# Designing a nanobody against a DUF86 domain-containing protein

The target is a bacterial DUF86 domain-containing protein: MPRNEDAIRLRHMLEAARAARGYVGSKTREDFFKDNQCRDAVVRCIEVIGEAASRLSQECQTEFPQIPWKNIISMRNRLIHAYYDINIDTVWSTVTEDLPPLITELEKIL

The starting nanobody, numbered sequentially along its chain, is: EVQLVESGGGLVQTGDSLRLSCAASGSSISIYPTAWFRQAPGKQRELVARVTNNDSTEYADFAKVRFTISRDTAKQTVYLQMSSLRPEDTAVYYCAVSVFRDWYWGQGTQVTVSS

Folding the sequences together gives this model.
């Protein structure tokens, strides 16, 4: 079991990842590309995931090396830097291909 | 931190089969999408095949019939089985893995198909 503060941050990551998946729902890629509100909500979730990850203790990150902490944090940083020039395909691929395995790994921890 | 090592390339004749292997270290292939790309002399690198963490696959049109991507999560290895090889398949073949949209590449393995 992670430490209390780390457990809270891991919970925030899981909840944000689940929320992003829920916002996409059964949308096709084409539906997602047309839905600015959904895309903005998903981007915010990915930013929350990265922020929570960046605040985790080093001990927690070392304990769960199967989670790609650096890449998760880097994704958040890219989204912040490229606010008006966000690659929609990158957001789509993140939510459809990267978040499901992250959710699975977080569920094993919590 | 993901490191990839391709193997299995070589010189073969038209019509031969060849299996490429990609061994991953430092991370689990079972978690991340993995792909094979190729680059022929003077051409741009192009997708050959990819497989996701739930075993969904995608193939380029030229590969769909003749090539099969697969993985062995126990060995942390991804394979590209190539059949009915043709001279136009001559290229350096690269294994790649995507971790939260960061791409990691191997050094490549040369495949040369003689007529």
């Amino acid at each position: 079991m992670p430490r209390n503060e780390d457990a809270i941050r891991l919970r925030h990551m899981l909840e944000a990842a689940r929320a992003a998946r829920g916002y996409v729902g059964s949308k096709t890629r084409e539906d997602f590309f047309k839905d600015n509100q959904c895309r903005d909500a998903v981007v915010r979730c990915i930013e929350v995931i990265g922020e929570a990850a960046s605040r985790l203790s080093q001990e927690c990150q070392t304990e769960f090396p199967q989670i790609p902490w650096k890449n998760i944090i880097s994704m958040r940083n890219r989204l912040i830097h490229a606010y008006y020039d966000i690659n929609i395909d990158t957001v789509w691929s993140t939510v459809t291909e990267d978040l499901p395995p992250l959710i699975t790994e977080l569920e094993k921890i919590l | 931190e993901v490191q990839l090592v391709e193997s299995g390339g070589g010189l073969v004749q038209t019509g031969d089969s060849l299996r490429l292997s990609c061994a991953a270290s430092g991370s689990s292939i079972s978690i991340y999408p993995t792909a094979w790309f190729r680059q022929a002399p003077g051409k741009q690198r192009e997708l050959v095949a990819r497989v996701t963490n739930n075993d969904s696959t995608e193939y380029a049109d030229f590969a769909k019939v003749r090539f099969t991507i697969s993985r062995d999560t126990a060995k942390q290895t991804v394979y590209l089985q190539m059949s009915s090889l043709r001279p136009e398949d001559t290229a350096v073949y690269y294994c790649a893995v995507s971790v939260f949209r960061d791409w990691y590449w191997g050094q490549g393995t040369q495949v040369t198909v003689s007529s």

All structures and effects described here are predictions from a model, untested by experiment.

## The binding loops and the target's helices

The first design combines I31V in CDR1 with R101G in CDR3, and predicted affinity increases. Binder V31 keeps the isoleucine's contact with target P101. Binder R101 lay against target M75, T90 and S93 and formed salt bridges with E97 and D98, whereas glycine only grazes the surface. Those bridges are evidently dispensable. Glycine may relieve crowding or let the loop turn more easily, though the valine could also contribute. This design becomes the incumbent, the best so far, on which further mutations are made.

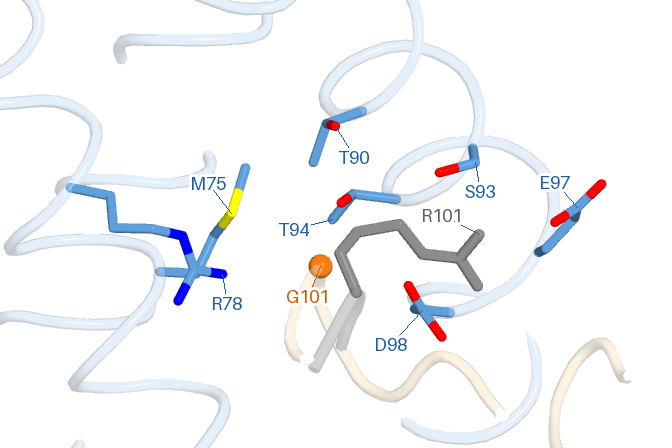
R101G beside target M75, R78, T90, E97 and D98, with the old side chain gray, the new one orange and target residues blue. Here and below, any dashes link polar atoms that lie close in one sampled model; a bond that most other predictions lack is treated as absent in the text.

With Y32L+R50H+N53I, in CDR1 and CDR2, predicted affinity decreases. The binder loses the contact of Y32 with target P68 and the salt bridge from R50 to target E97, probably because both replacements have less reach. I53 gains a contact and a backbone hydrogen bond with E97, but binder V31 and P33 lose their hold. The incumbent stays.

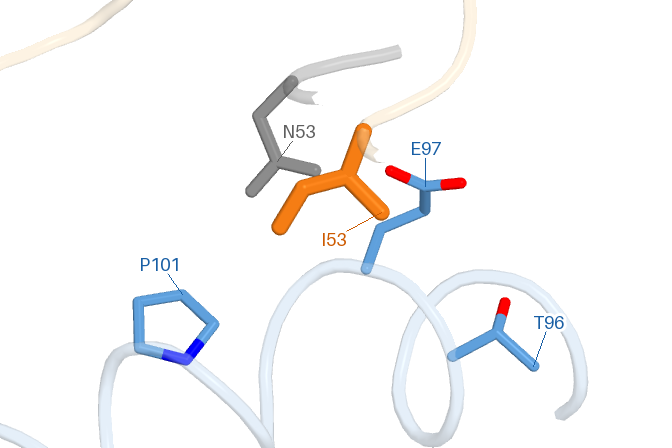
N53I with target T96, E97 and P101.

The CDR3 pair V99L+Y104D also lowers predicted affinity. The leucine still touches target P68 and N71, and the aspartate still hydrogen-bonds to N71. Binder D102 loses its own bond to N71, while Y32 and F100 each gain a contact. These small exchanges do not clearly explain the decrease.

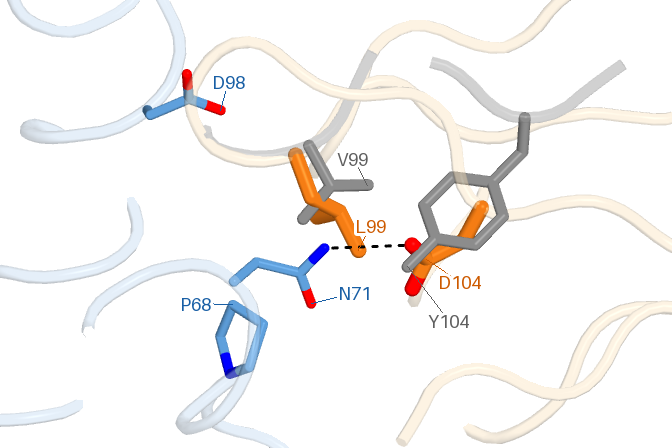
V99L and Y104D with target P68, N71 and D98.

R50N+V99Y+D102P brings a large decrease in predicted affinity, and the model cannot place the binder reliably. In the incumbent, binder R50 pairs with target E97, and binder D102 pairs with target R78 and hydrogen-bonds to N71. Removing both charges is a plausible cause, as are the added bulk at 99 and a proline constraining CDR3.

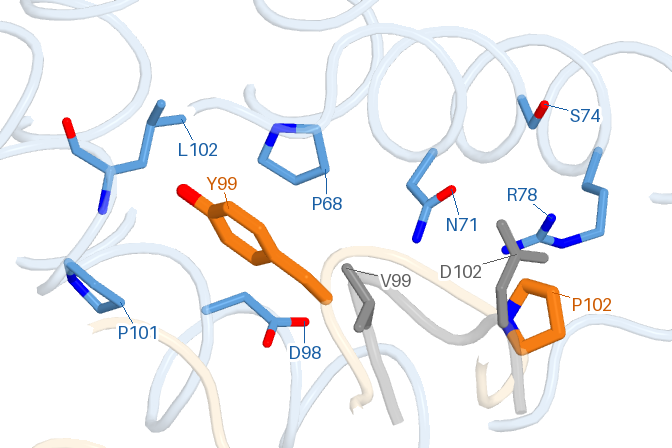
V99Y and D102P near target P68, N71, S74 and R78.

## CDR3 and the surface around target I72

For P33Y+F100M, predicted affinity falls sharply, with no dependable binding geometry. The incumbent's P33 rests against target E97. Its F100 lies among target P68, N71, I72, T94, D98, L99 and L102, with backbone hydrogen bonds to R78 and D98. Flexible methionine may fill this largely nonpolar site less well than a flat ring, although the much larger residue at 33 may also interfere.

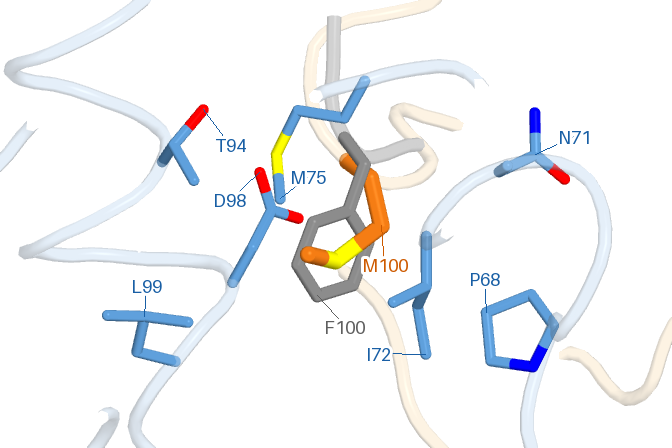
F100M with target P68, N71, I72, M75 and L99.

The next design, Y32S+G101V+D102N, shows a large drop in predicted affinity. The binder shifts, and its S32 makes no lasting contact. Binder V101 reaches target M75, L79, T90 and T94, while neutral N102 trades the salt bridge with target R78 for hydrogen bonds. Despite new contacts, binder F100 loses its backbone bond to R78, and V31 and P33 disengage. Filling the space beside the glycine may displace better interactions.

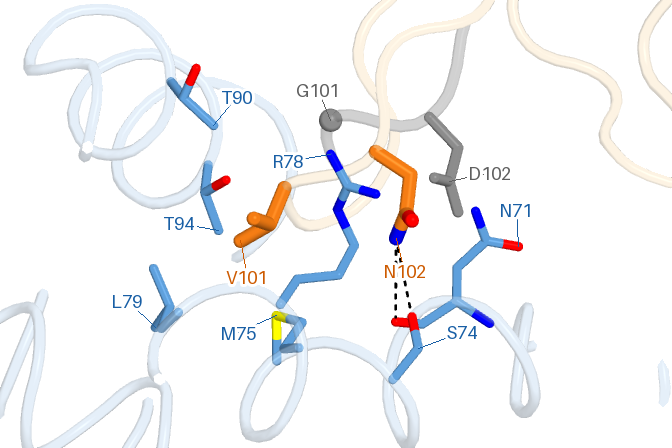
G101V and D102N with target N71, S74, M75, R78, L79, T90 and T94.

Under Y32L+F100T, predicted affinity decreases greatly and the binder's placement becomes uncertain. Both mutations remove aromatic rings that lay against target P68. Small, polar threonine would probably leave much of the phenylalanine's site empty.

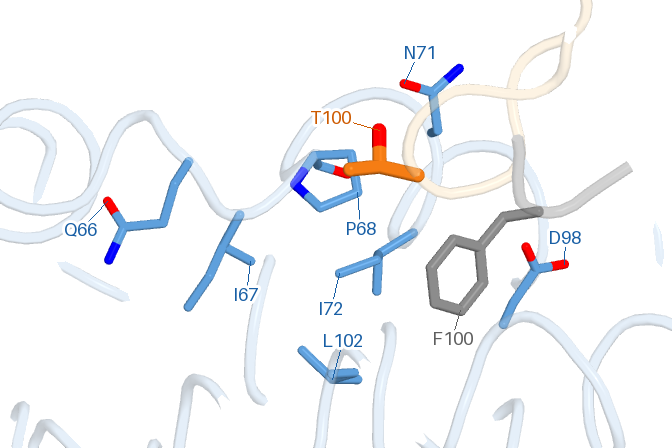
F100T, laid onto the earlier design's pose, near target P68, N71, I72 and L102.

P33I+E58V+F100L likewise gives a large predicted decrease and no trustworthy complex. Binder E58, in CDR2, had no stable contact to lose, while P33 touched target E97. Leucine keeps position 100 hydrophobic, which suggests that shape matters too, though the accompanying mutations prevent a firm conclusion.

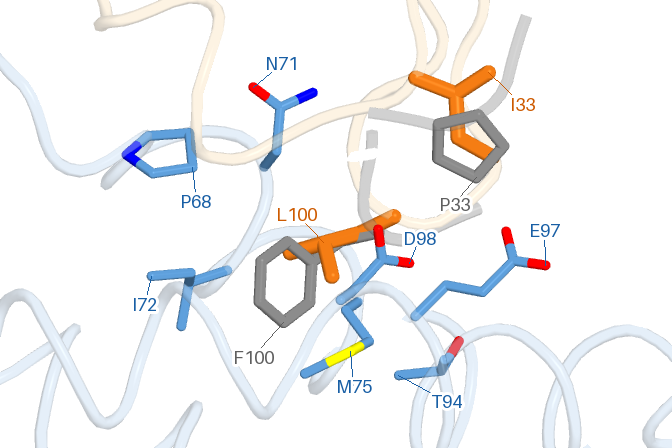
F100L and P33I with target P68, I72, T94, E97 and D98.

Predicted affinity drops steeply with V99H+F100D, and the binding mode is unresolved. Two nonpolar binder residues that covered target P68 and N71 become polar. Aspartate would be costly to bury near target I72 and could be repelled by target D98.

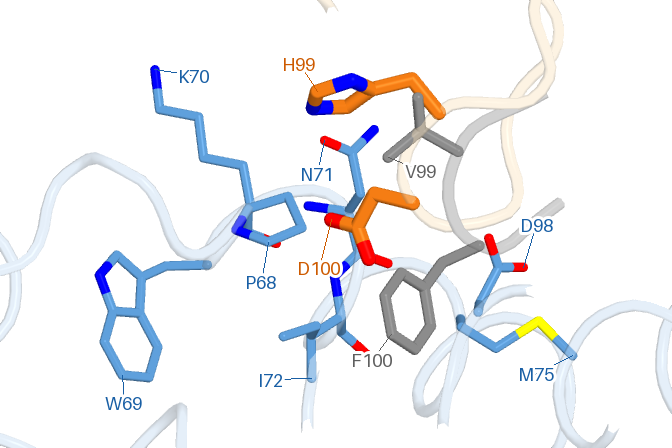
F100D and V99H, laid onto the earlier design's pose, near target P68, N71, I72 and D98.

## Contacts around target E97, R78 and P68

S30M+N53S+D102E places one mutation in each loop, and predicted affinity increases. Binder N53 only brushed target E97 and P101, but serine sits against both and hydrogen-bonds to the side chain and backbone of E97. Its small size probably permits this close approach. Binder E102 preserves the aspartate's links to target N71 and R78, and position 30 stays out of contact. Binder Y32 takes over from V31 against target P101. Serine offers the clearest explanation, though it is not tested alone. All three mutations enter the incumbent.

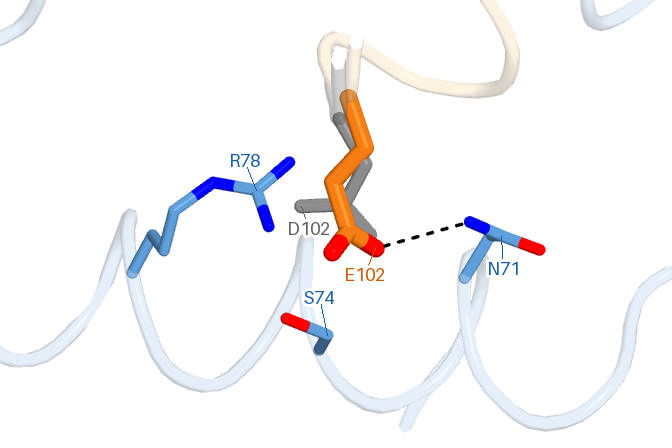
D102E with target N71, S74 and R78.

Y32F+F100Y removes one hydroxyl and adds another, and predicted affinity decreases greatly. Binder F32 keeps target P68 and D98 but loses P101. Binder Y100 retains most of the phenylalanine's contacts and adds a hydrogen bond to the backbone of target D98, yet no longer touches target L102. A hydroxyl may be poorly tolerated in this site, but such modest contact changes do not fully explain the size of the loss.

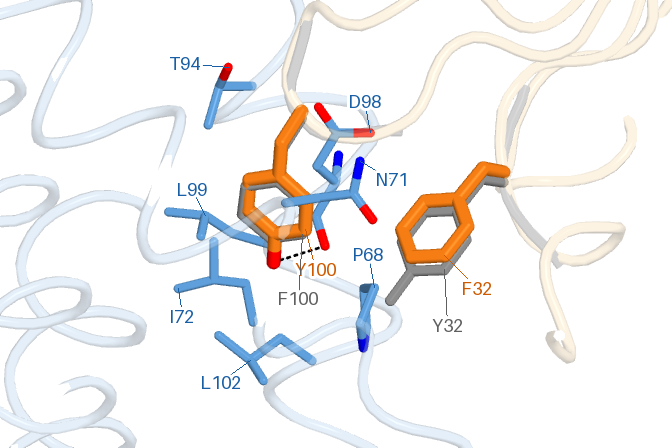
F100Y and Y32F with target P68, I72, D98, L99 and L102.

With T52R+S56R+W103T, predicted affinity rises. In CDR2, binder T52 merely touched target E97, whereas arginine keeps that contact and adds a salt bridge. Positions 56 and 103 have no persistent target contact before or after. The new charge pair is the likeliest source of the gain, although indirect effects from the other two remain possible. This design becomes the incumbent.

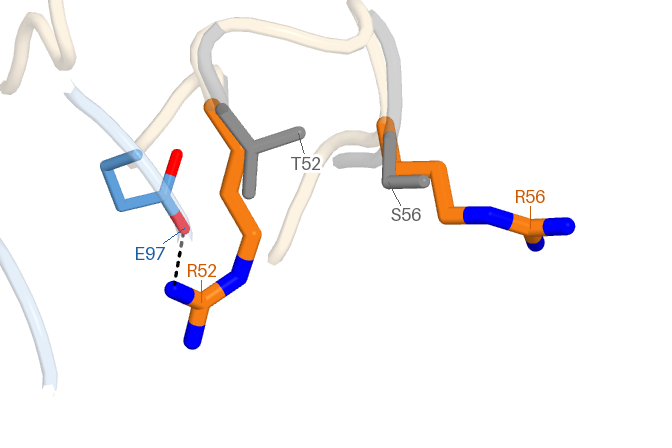
T52R and S56R with target E97.

S53K+E102D decreases predicted affinity. Lysine keeps a backbone hydrogen bond to target E97 and touches target P100, but gives up the serine's other bonds and close packing, and forms no salt bridge. Binder D102 retains the polar links to target N71 and R78 but lacks the glutamate's packing against R78. Binder S28 also loses target Q66. A positive charge near E97 seems to help only where it can pair.

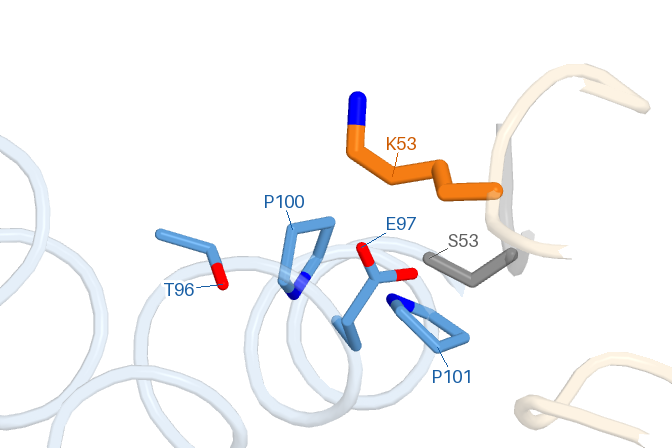
S53K with target T96, E97, P100 and P101.

## The aromatic contacts of CDR1 and CDR3

The combination Y32I+F100K+E102H causes a large decrease in predicted affinity, leaving the binder without a credible position. It removes two well-packed rings and the acidic partner of target R78. Lysine would also bring a charge into the nonpolar site around target I72.

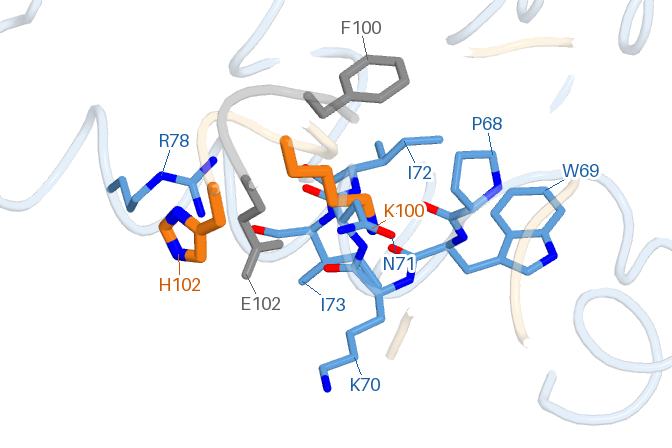
F100K and E102H, laid onto the earlier design's pose, near target P68, N71, I72 and R78.

For S28E+Y32D+F100H, predicted affinity is again far lower, and the modelled arrangement is unreliable. In the incumbent, binder S28 touches target Q66, and Y32 spans target P68, D98 and P101. Aspartate at 32 would replace that broad contact with a like charge near D98, while histidine at 100 offers a smaller, more polar ring.

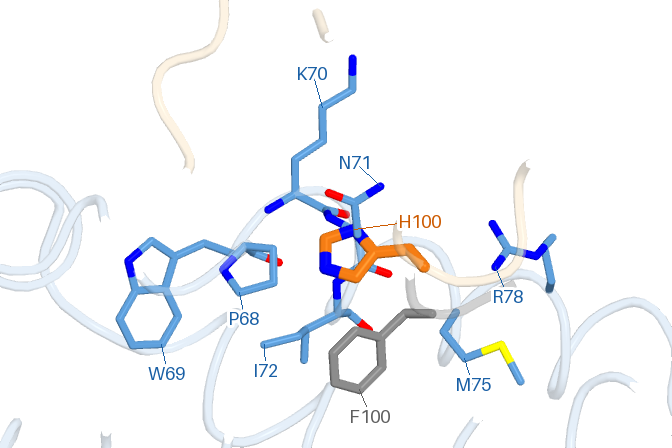
F100H, laid onto the earlier design's pose, near target P68, N71, I72 and M75.

Y32R+Y104F produces a large fall in predicted affinity. Binder R32 holds none of the tyrosine's contacts, even though acidic target D98 was among them. Binder F104, lacking a hydroxyl, loses the hydrogen bond to target N71 and only skims it, and binder S28 leaves target Q66. Keeping F100 is therefore not enough, and one or both tyrosines appear to matter.

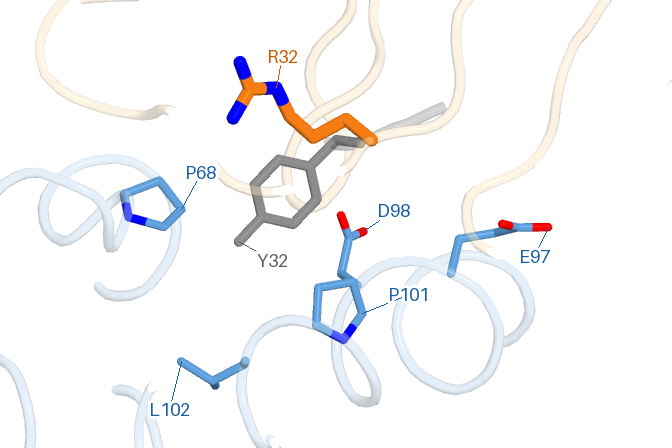
Y32R with target P68, E97, D98, P101 and L102.

## What the target wants from a binder

The best design carries S30M+I31V+T52R+N53S+S56R+R101G+D102E+W103T. Its predicted affinity is far above that of the start, and its interface is modelled with confidence.

Its sequence is: EVQLVESGGGLVQTGDSLRLSCAASGSSIMVYPTAWFRQAPGKQRELVARVRSNDRTEYADFAKVRFTISRDTAKQTVYLQMSSLRPEDTAVYYCAVSVFGETYWGQGTQVTVSS

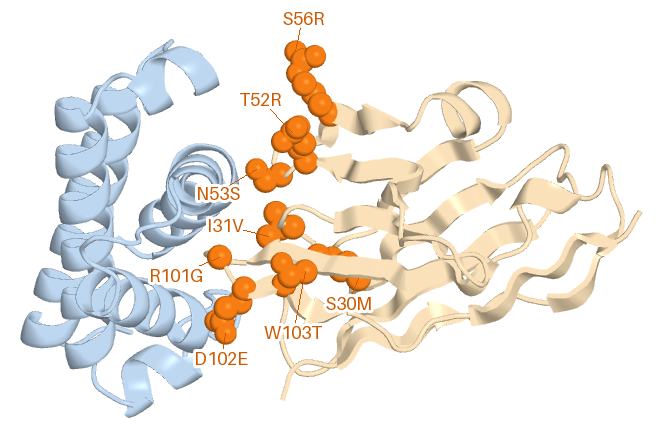
The final complex, with the target pale blue, the binder pale orange and side chains that differ from the start as orange spheres.

The predictions favor phenylalanine at binder position 100, seated among target P68, I72, L99 and L102. Every design replacing it fares far worse, although each also carries other mutations. Around it, they favor compact V99, G101 and tyrosine at 32, whose ring suits the target prolines P68 and P101. Binder V31 and P33 add small nonpolar contacts.

Polar groups appear to secure the edges. Target E97 is best served by arginine at binder position 52 and a small hydrogen-bonding serine at 53. Target R78 favors an acid at binder position 102, glutamate in the best design, which shares target N71 with binder Y104. Binder M30, R56 and T103 make no lasting target contact, so their value is unclear.

The predictions argue against placing polar or charged groups in the phenylalanine's site, replacing either tyrosine, enlarging positions 99 and 101, or neutralizing 102. Extra contacts and charges appear useful only when they leave this central fit intact.